# Shaping a minibinder to a Shouchella glutaredoxin domain

The target was a glutaredoxin domain-containing protein from Shouchella, and its binding site was a mostly helical surface. The binder was a 63-residue miniprotein with three helices.

Target sequence, possibly one domain of the full protein: MSIDVFTKYGCPPCKLLKMWLNKNGIAYNEKPLEIEKNMNEFIERKGSGYPLIVIKEADEEKVFLGNTPKLKKYLREKYTSK

Starting binder: DSKKFKKKIFKIFKRIIRKTAKEEGISEEFAEGLIKILREELPKMYNLKSMINFFLQVISVLL

Structure prediction before any mutation:
């Protein structure tokens, strides 16, 4: 399972999500939109805001927009289920 | 008026963050990081409802 987090400078929800992921020991790849490669991928995915979270597991991909309870519930279920 | 009110609200939120972090076994350094974000963002808000909504986002990091 890989977690990509698209972020932007001066984004409080981005900062809060990163702190939550770190607190819970959840590894992720930060993709700052200030880097052209990451912005190009964000546009290709038709990203409409940030943070944008892309979770890849096996051949499946889930995309979440924002630091939301829905995202946290999904991640908690993944890290606590057997 | 509004500066003094915001200072009082910030002090209350800060106290709750520190207490919640301690209860959850979370380090003081982590809690201070959240307080820094709150300190930077709270002055940008125009009403109490917005301040509370943002505070709830902050406190949810600890839970």
């Amino acid at each position: 399972m890989s977690i990509d987090v698209f972020t932007k400078y001066g984004c409080p929800p981005c900062k809060l999500l990163k702190m939550w992921l770190n607190k819970n020991g959840i590894a992720y790849n930060e993709k700052p939109l200030e880097i052209e490669k990451n912005m190009n991928e964000f546009i290709e995915r038709k990203g409409s805001g940030y943070p944008l979270i892309v979770i890849k597991e096996a051949d499946e991909e889930k995309v979440f927009l924002g630091n939301t309870p829905k995202l946290k519930k999904y991640l908690r279920e993944k890290y606590t289920s057997k | 008026d509004s500066k003094k009110f915001k200072k009082k609200i910030f002090k209350i939120f800060k106290r709750i963050i520190r207490k919640t972090a301690k209860e959850e076994g979370i380090s003081e350094e982590f809690a201070e990081g959240l307080i820094k974000i709150l300190r930077e963002e709270l002055p940008k808000m125009y009403n109490l409802k917005s301040m509370i909504n943002f505070f709830l986002q902050v406190i949810s990091v600890l839970l």

On the target, Leu16, Met19 and Trp20 formed a hydrophobic patch, with Pro12, Pro13, Lys15 and Lys23 nearby. Pro69, Lys72, Arg76 and the loop residue Asn67 completed the site. The binder faced it with its second and third helices.

A script chose the replacements, making each trial from the best design so far, called the current lead. Every structure, gain, loss and tie described here was a computational estimate rather than a measurement.

## The patch around Leu16

Trial 1 combined G33M and V58A. Gly33, in the binder's second helix, had only grazed the target's Met19, while Val58, in the third, had rested against the target's Leu16. Computationally, the variant bound less favorably than the starting design, which remained the lead.

Met33 settled against Met19, and Ala58 still reached Leu16. The binder's Ile37 shifted from Leu16 to Met19, and its Glu41 gained a salt bridge to the target's Lys15. Alanine may have covered Leu16 too thinly, though either replacement could have been responsible.

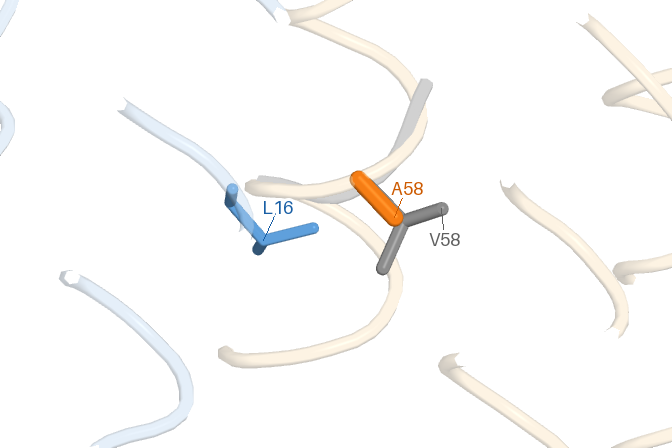
V58A beside the target's Leu16, with the old side chain gray, the new one orange and target residues blue, as in all the close-ups. These views use one predicted model apiece and draw its polar contacts as dashes; a bond that most other predictions lack is treated as absent in the text.

Trial 2 made V58L alone, lengthening the side chain that met the target's Leu16. This replacement was predicted to compromise affinity severely and was dropped. The binder no longer had a reliable placement on the target. Leucine is also hydrophobic, so shape was the likelier problem: it reaches farther than valine and may not have fitted between the helices.

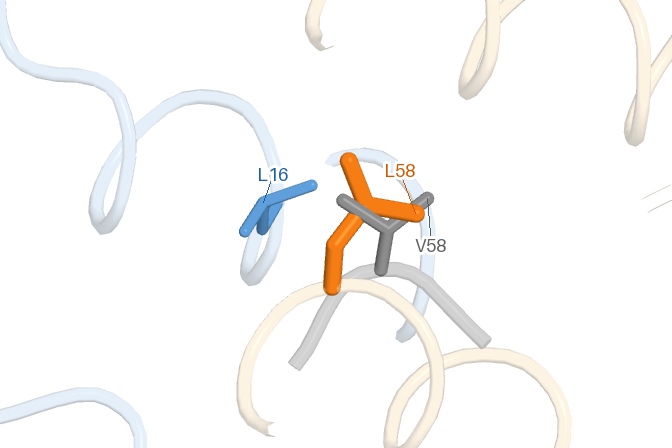
V58L next to the target's Leu16.

Trial 3 paired V58L, again opposite the target's Leu16, with S60N. Ser60, also in the binder's third helix, had hydrogen-bonded to the target's Lys72. The modeling suggested much looser binding than the current lead's, with no dependable arrangement of the complex, and the pair was discarded. V58L had done as much alone, so asparagine evidently offered no rescue, but its own effect stayed unknown.

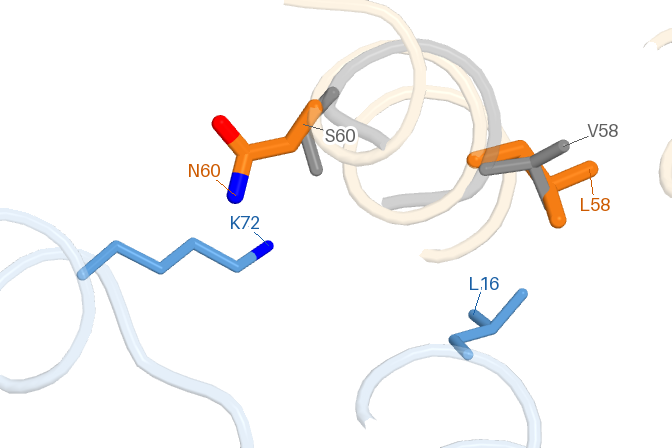
S60N and V58L with the target's Leu16 and Lys72.

Trial 4 introduced E40Q in the binder's second helix and Q57Y in its third. Glu40 had brushed the target's Lys15, and Gln57 its Leu16. Computationally, this binder compared very unfavorably with the current lead and was set aside. Its position on the target became uncertain. Removing a negative charge near a lysine could have hurt, as could crowding Leu16 with an aromatic ring, and the trial did not separate the two.

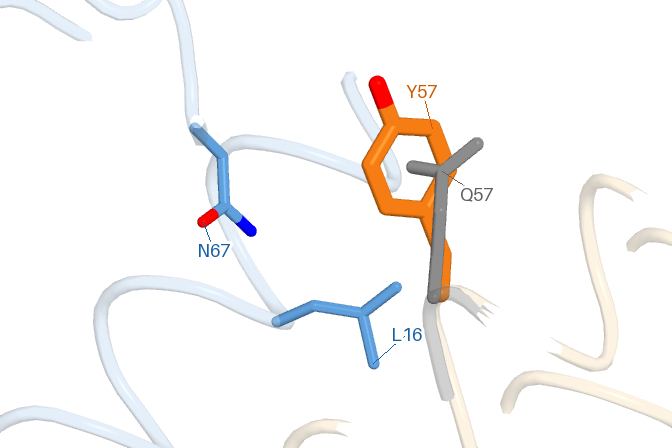
Q57Y near the target's Leu16 and Asn67.

## The first helix and the rim at Lys23 and Lys72

Trial 5 made K7R in the binder's first helix, where Lys7 had no lasting contact with the target. The replacement was predicted to leave affinity about the same, so the lead stood. Arg7 also stayed clear of the target, and keeping the same charge away from the interface probably changed little.

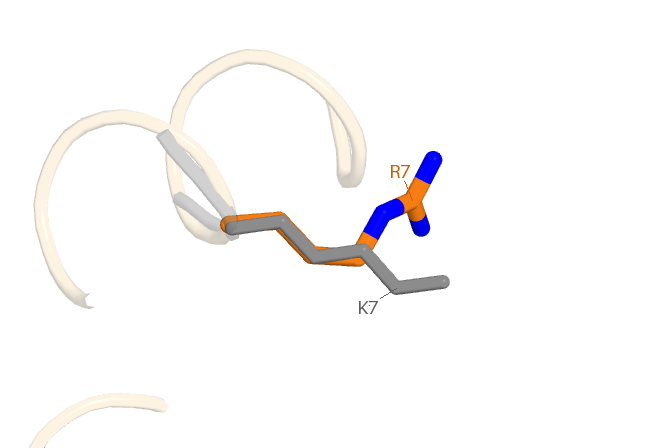
K7R, with no target residue close enough to draw.

Trial 6 put S60Y and L63F near the binder's C-terminus. Ser60 had hydrogen-bonded to the target's Lys72, and the backbone of Leu63 to its Arg76. The modeled complex suggested essentially unchanged binding, and neither replacement was kept.

Tyr60 only skimmed the target's Trp20 and Lys72, and the binder's Leu62 lost its backbone hydrogen bond to the target's Lys23. Phe63 preserved the bond to Arg76, which needed no particular side chain. This edge seemed to have room for large rings without rewarding them.

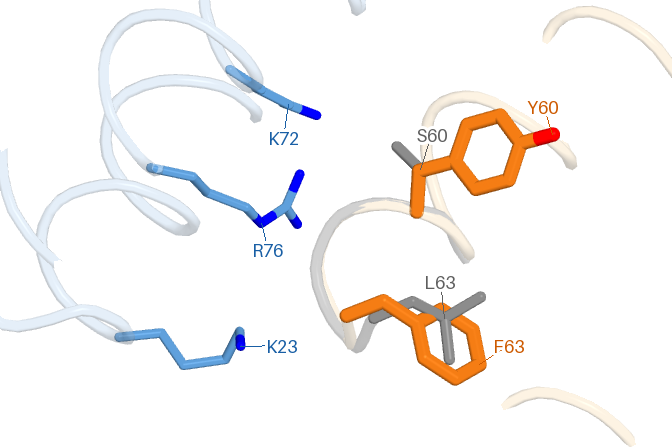
S60Y and L63F with the target's Lys23, Lys72 and Arg76.

Trial 7 combined I9L and F30L. Ile9, in the binder's first helix, had sat away from the target, while Phe30, in the second, had lain against the target's Met19 and Lys23. Computationally, this binder bound more favorably than the current lead and replaced it.

Leu9 stayed out of contact, and Leu30 leaned on Lys23. The binder's Ile37 reached Met19 and its Gln57 hydrogen-bonded to the target's Asn67, while Ile26 lost its packing against Lys23 and Val61 against Leu16. The smaller residue at 30 may have let the helices settle differently, although a contribution from Leu9 could not be excluded.

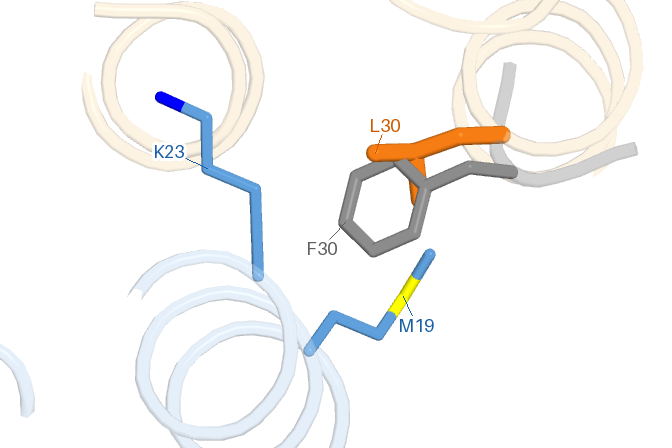
F30L beside the target's Met19 and Lys23.

## Along the two contacting helices

Trial 8 changed the binder's third helix with F54L and V61K. Phe54 had covered the target's Pro12 and Leu16. Val61 had nestled against its Met19 and Trp20, with a backbone hydrogen bond to Lys23. The replacements were predicted to weaken affinity sharply and were rejected.

No trustworthy complex emerged. Leucine offers less surface than phenylalanine, and lysine brought a positive charge to a greasy patch bordered by other lysines. Either could explain the loss.

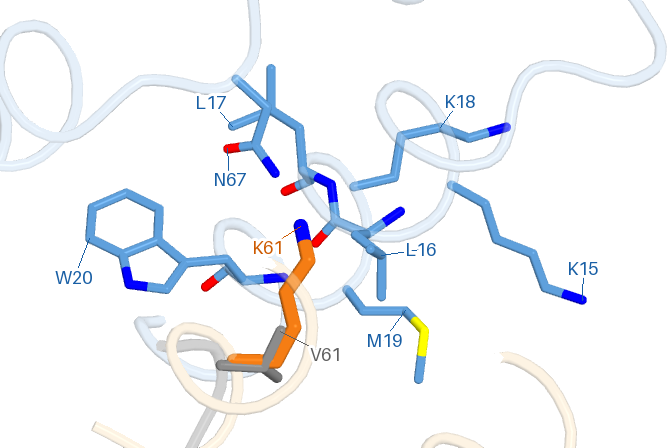
V61K laid onto the earlier design's pose, among target residues including Leu16, Met19 and Trp20.

Trial 9 made K4R in the binder's first helix and L56D in its third. Neither original residue had kept up contact with the target. The modeled complex suggested tighter binding than the current lead's, and both replacements were carried forward.

Arg4 remained out of reach, and Asp56 just brushed the target's Pro69. The binder's Gln57 and Ser60 gained packing against the target's Asn67 and Lys72 respectively, while Val61 lost its backbone bond to Lys23. A negative charge may have suited this positively charged site, but Asp56 formed no salt bridge and was not tested alone.

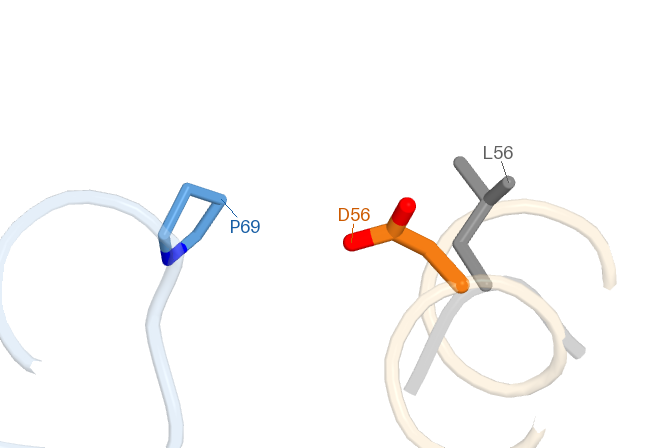
L56D near the target's Pro69.

Trial 10 made the single replacement G33E in the binder's second helix, where the glycine by then had no persistent target contact. Computationally, the variant bound more favorably than the current lead and took its place.

Glu33 lay against the target's Met19. Its methylene groups could supply packing while its charge complemented nearby lysines, and glutamate also favors helices more than glycine does. Methionine had reached Met19 too, in trial 1, but the accompanying V58A prevented a fair comparison.

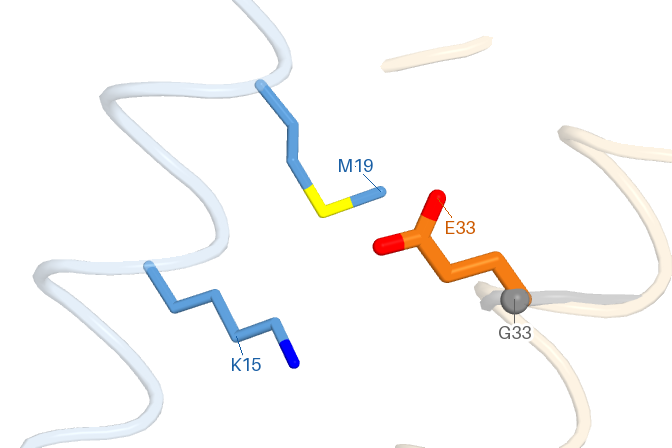
G33E with the target's Lys15 and Met19.

Trial 11 shortened two binder side chains through E41D and D56S. Glu41, in the second helix, had rested on the target's Pro12, and Asp56 had lightly touched its Pro69. The pair was predicted to reduce affinity and was not kept.

Asp41 still met Pro12, but Ser56 fell out of contact. The binder's Ser60 lost its packing against the target's Lys72, and Val61 regained its backbone bond to Lys23. That partly reversed trial 9, hinting that Asp56 mattered, though aspartate's weaker helix preference at 41 could also have contributed.

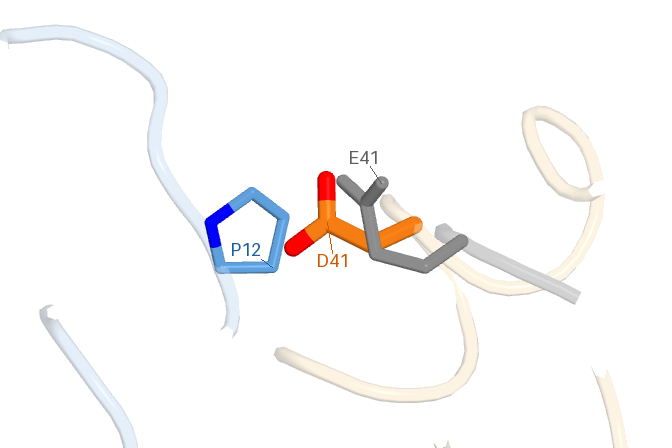
E41D beside the target's Pro12.

## The periphery and the C-terminal end

Trial 12 combined E28P, early in the binder's second helix, with M45L in a loop. Neither position had engaged the target. The modeling suggested about the same binding as the current lead, which was retained. Both new residues stayed off the interface. Proline was probably tolerated because a helix's first turn does not need the backbone NH that proline lacks.

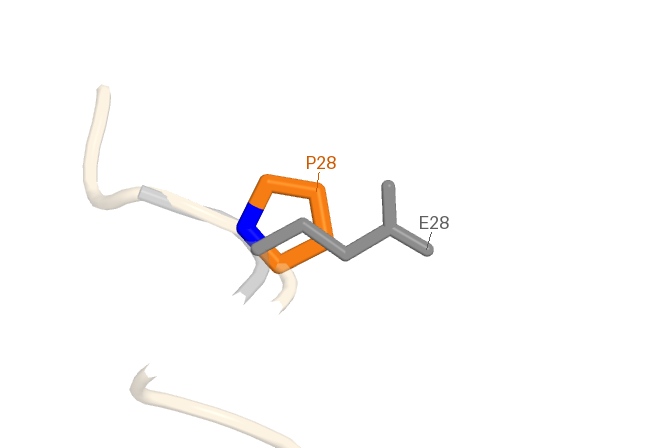
E28P, with no target residue within drawing range.

Trial 13 made V58R and L63W. The binder's Val58 had pressed against the target's Leu16, and its terminal Leu63 had grazed Lys23 and Arg76. Computationally, the variant bound far less favorably than the current lead and was discarded.

The binder's placement became unreliable. Arginine was the stronger suspect, being long and charged at a position where even leucine had been costly, whereas position 63 had already accommodated a ring.

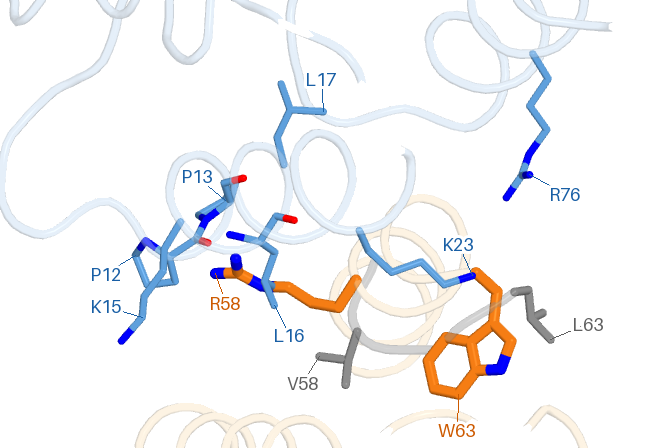
V58R and L63W laid onto the earlier design's pose, with target residues including Leu16, Lys23 and Arg76.

Trial 14 paired L30S in the binder's second helix with L62R in its third. In the current lead, Leu30 only skimmed the target's Met19, and Leu62 its Lys23. The replacements were predicted to cut affinity drastically, and the lead stayed.

No well-defined complex resulted, which such light contacts did not readily explain. The leucines may have supported the binder's own fold, or Arg62 may have been repelled by Lys23.

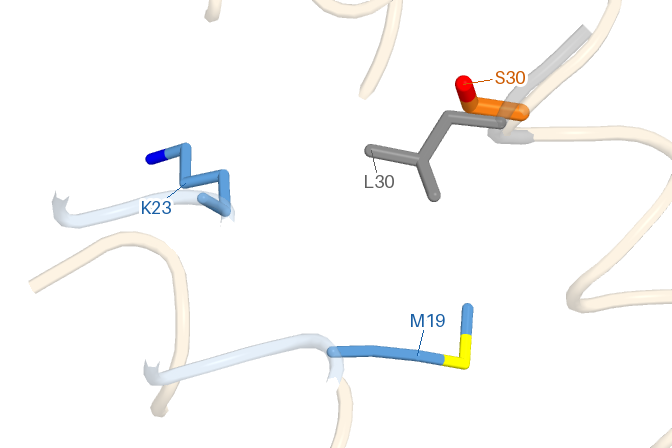
L30S laid onto the earlier design's pose, near the target's Met19 and Lys23.

Trial 15 made T20V in the binder's first helix, where the threonine had no regular contact with the target. The modeled complex suggested little change in binding, and the replacement was left behind. Valine made no lasting contact either, and its similar shape probably left the helix undisturbed.

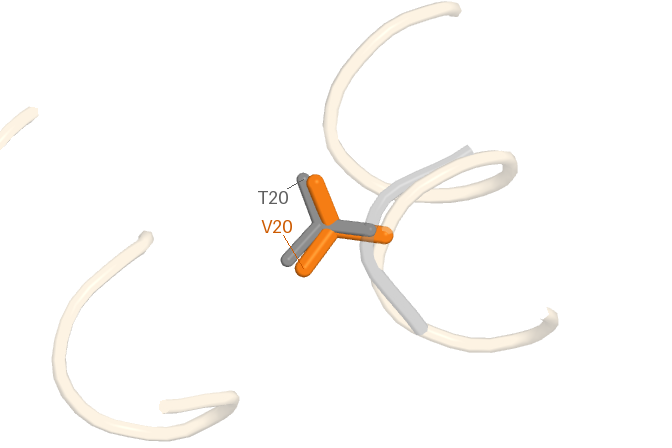
T20V, with no target residue near enough to show.

## Around Lys23 and across to Pro12

Trial 16 placed I26D in the loop before the binder's second helix and L63Q at its tip. Both old residues had glanced off the target's Lys23, and Leu63 off Arg76 as well. Computationally, this binder bound more favorably than the current lead and succeeded it.

Asp26 formed a salt bridge with Lys23, while Gln63 only brushed Arg76. The binder's Leu30 again leaned on Lys23, and Val61 recovered its backbone bond to that lysine. The new charge pair was the most plausible cause, although I26D was never tested alone.

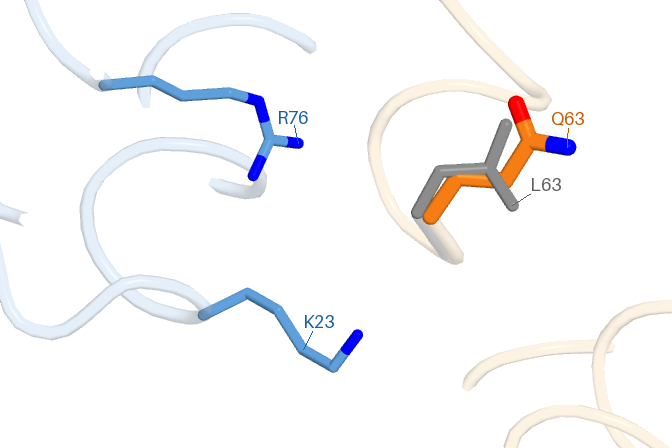
L63Q with the target's Lys23 and Arg76.

Trial 17 made K8R in the binder's first helix and K49S in its third, replacing lysines that had stayed clear of the target. The pair was predicted to leave affinity roughly intact and was not adopted. Neither new residue engaged the target. The binder's Gln57 gained a hydrogen bond to the target's Asn67, apparently without much benefit.

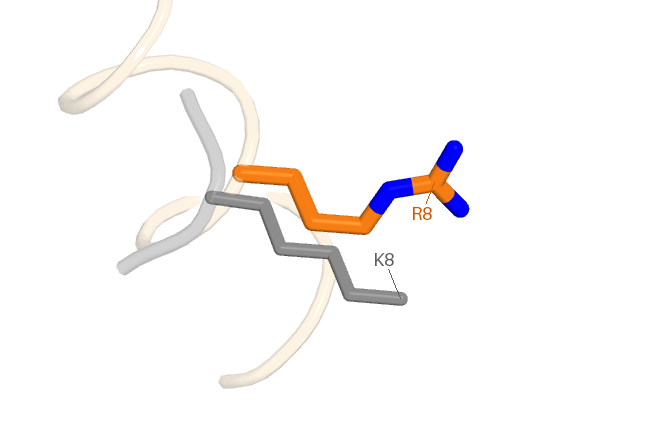
K8R, with no target residue close enough to include.

Trial 18 combined L30I and F54E. The binder's Leu30 had rested against the target's Lys23, and Phe54 across its Pro12 and Leu16. The modeled complex suggested much looser binding than the current lead's, and the variant was rejected.

Ile30 moved to the target's Met19, and Glu54 lost touch with the target. The binder's Asp26 gained packing against Lys23, and its Glu33 packed and formed a salt bridge with Lys15. However, Gln57 and Ser60 lost their packing against Asn67 and Lys72, and Val61 its backbone bond. Replacing an aromatic cover with a charge probably loosened the third helix, though L30I may have shared the blame.

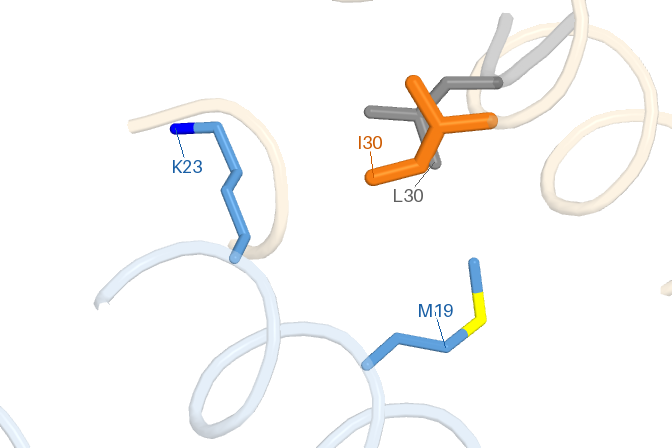
L30I beside the target's Met19 and Lys23.

## What the predictions favor at this site

The best design came from trial 16 and carried K4R, I9L, I26D, F30L, G33E, L56D and L63Q. It was predicted to bind far better than the start, with a confidently modeled interface.

Final binder: DSKRFKKKLFKIFKRIIRKTAKEEGDSEELAEELIKILREELPKMYNLKSMINFFDQVISVLQ

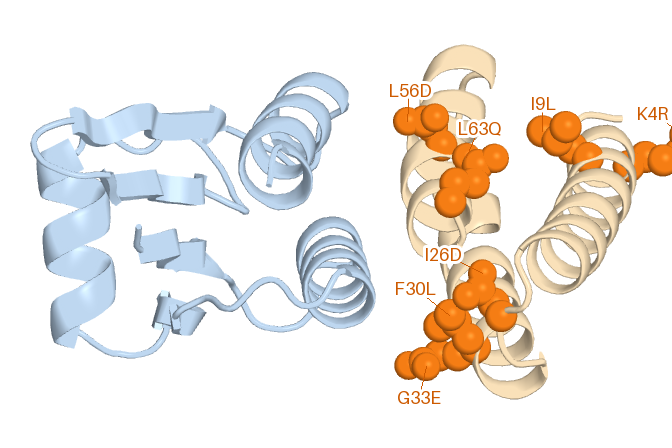
The whole final complex, with the target pale blue, the binder pale orange and side chains differing from the start shown as orange spheres.

The predictions favored a closely fitted hydrophobic center. The binder's Phe54 covered the target's Pro12 and Leu16, Val58 met Leu16, and Val61 met Met19 and Trp20. From the second helix, Leu34 lay against Met19, and Ile37 against Lys15, Leu16 and Met19. Position 58 appeared to need valine's compact shape, since every variant with a smaller or larger residue there fared worse.

Around that center, the predictions favored acidic and polar binder residues: Asp26 paired with the target's Lys23, Glu33 against Met19, Glu41 against Pro12, Gln57 against Asn67, Ser60 bonded to Lys72, and Asp56 near Pro69. Leu30 gave Lys23 a nonpolar neighbor. Only Glu33's benefit was shown in isolation.

The modest changes tried alone in the first helix made little predicted difference, and position 63 seemed permissive. The predictions argued against extra bulk at 58 and, on the less certain evidence of paired replacements, against tyrosine at 57, serine at 30, a positive charge at 62, or any charge in the hydrophobic center at 54, 58 or 61.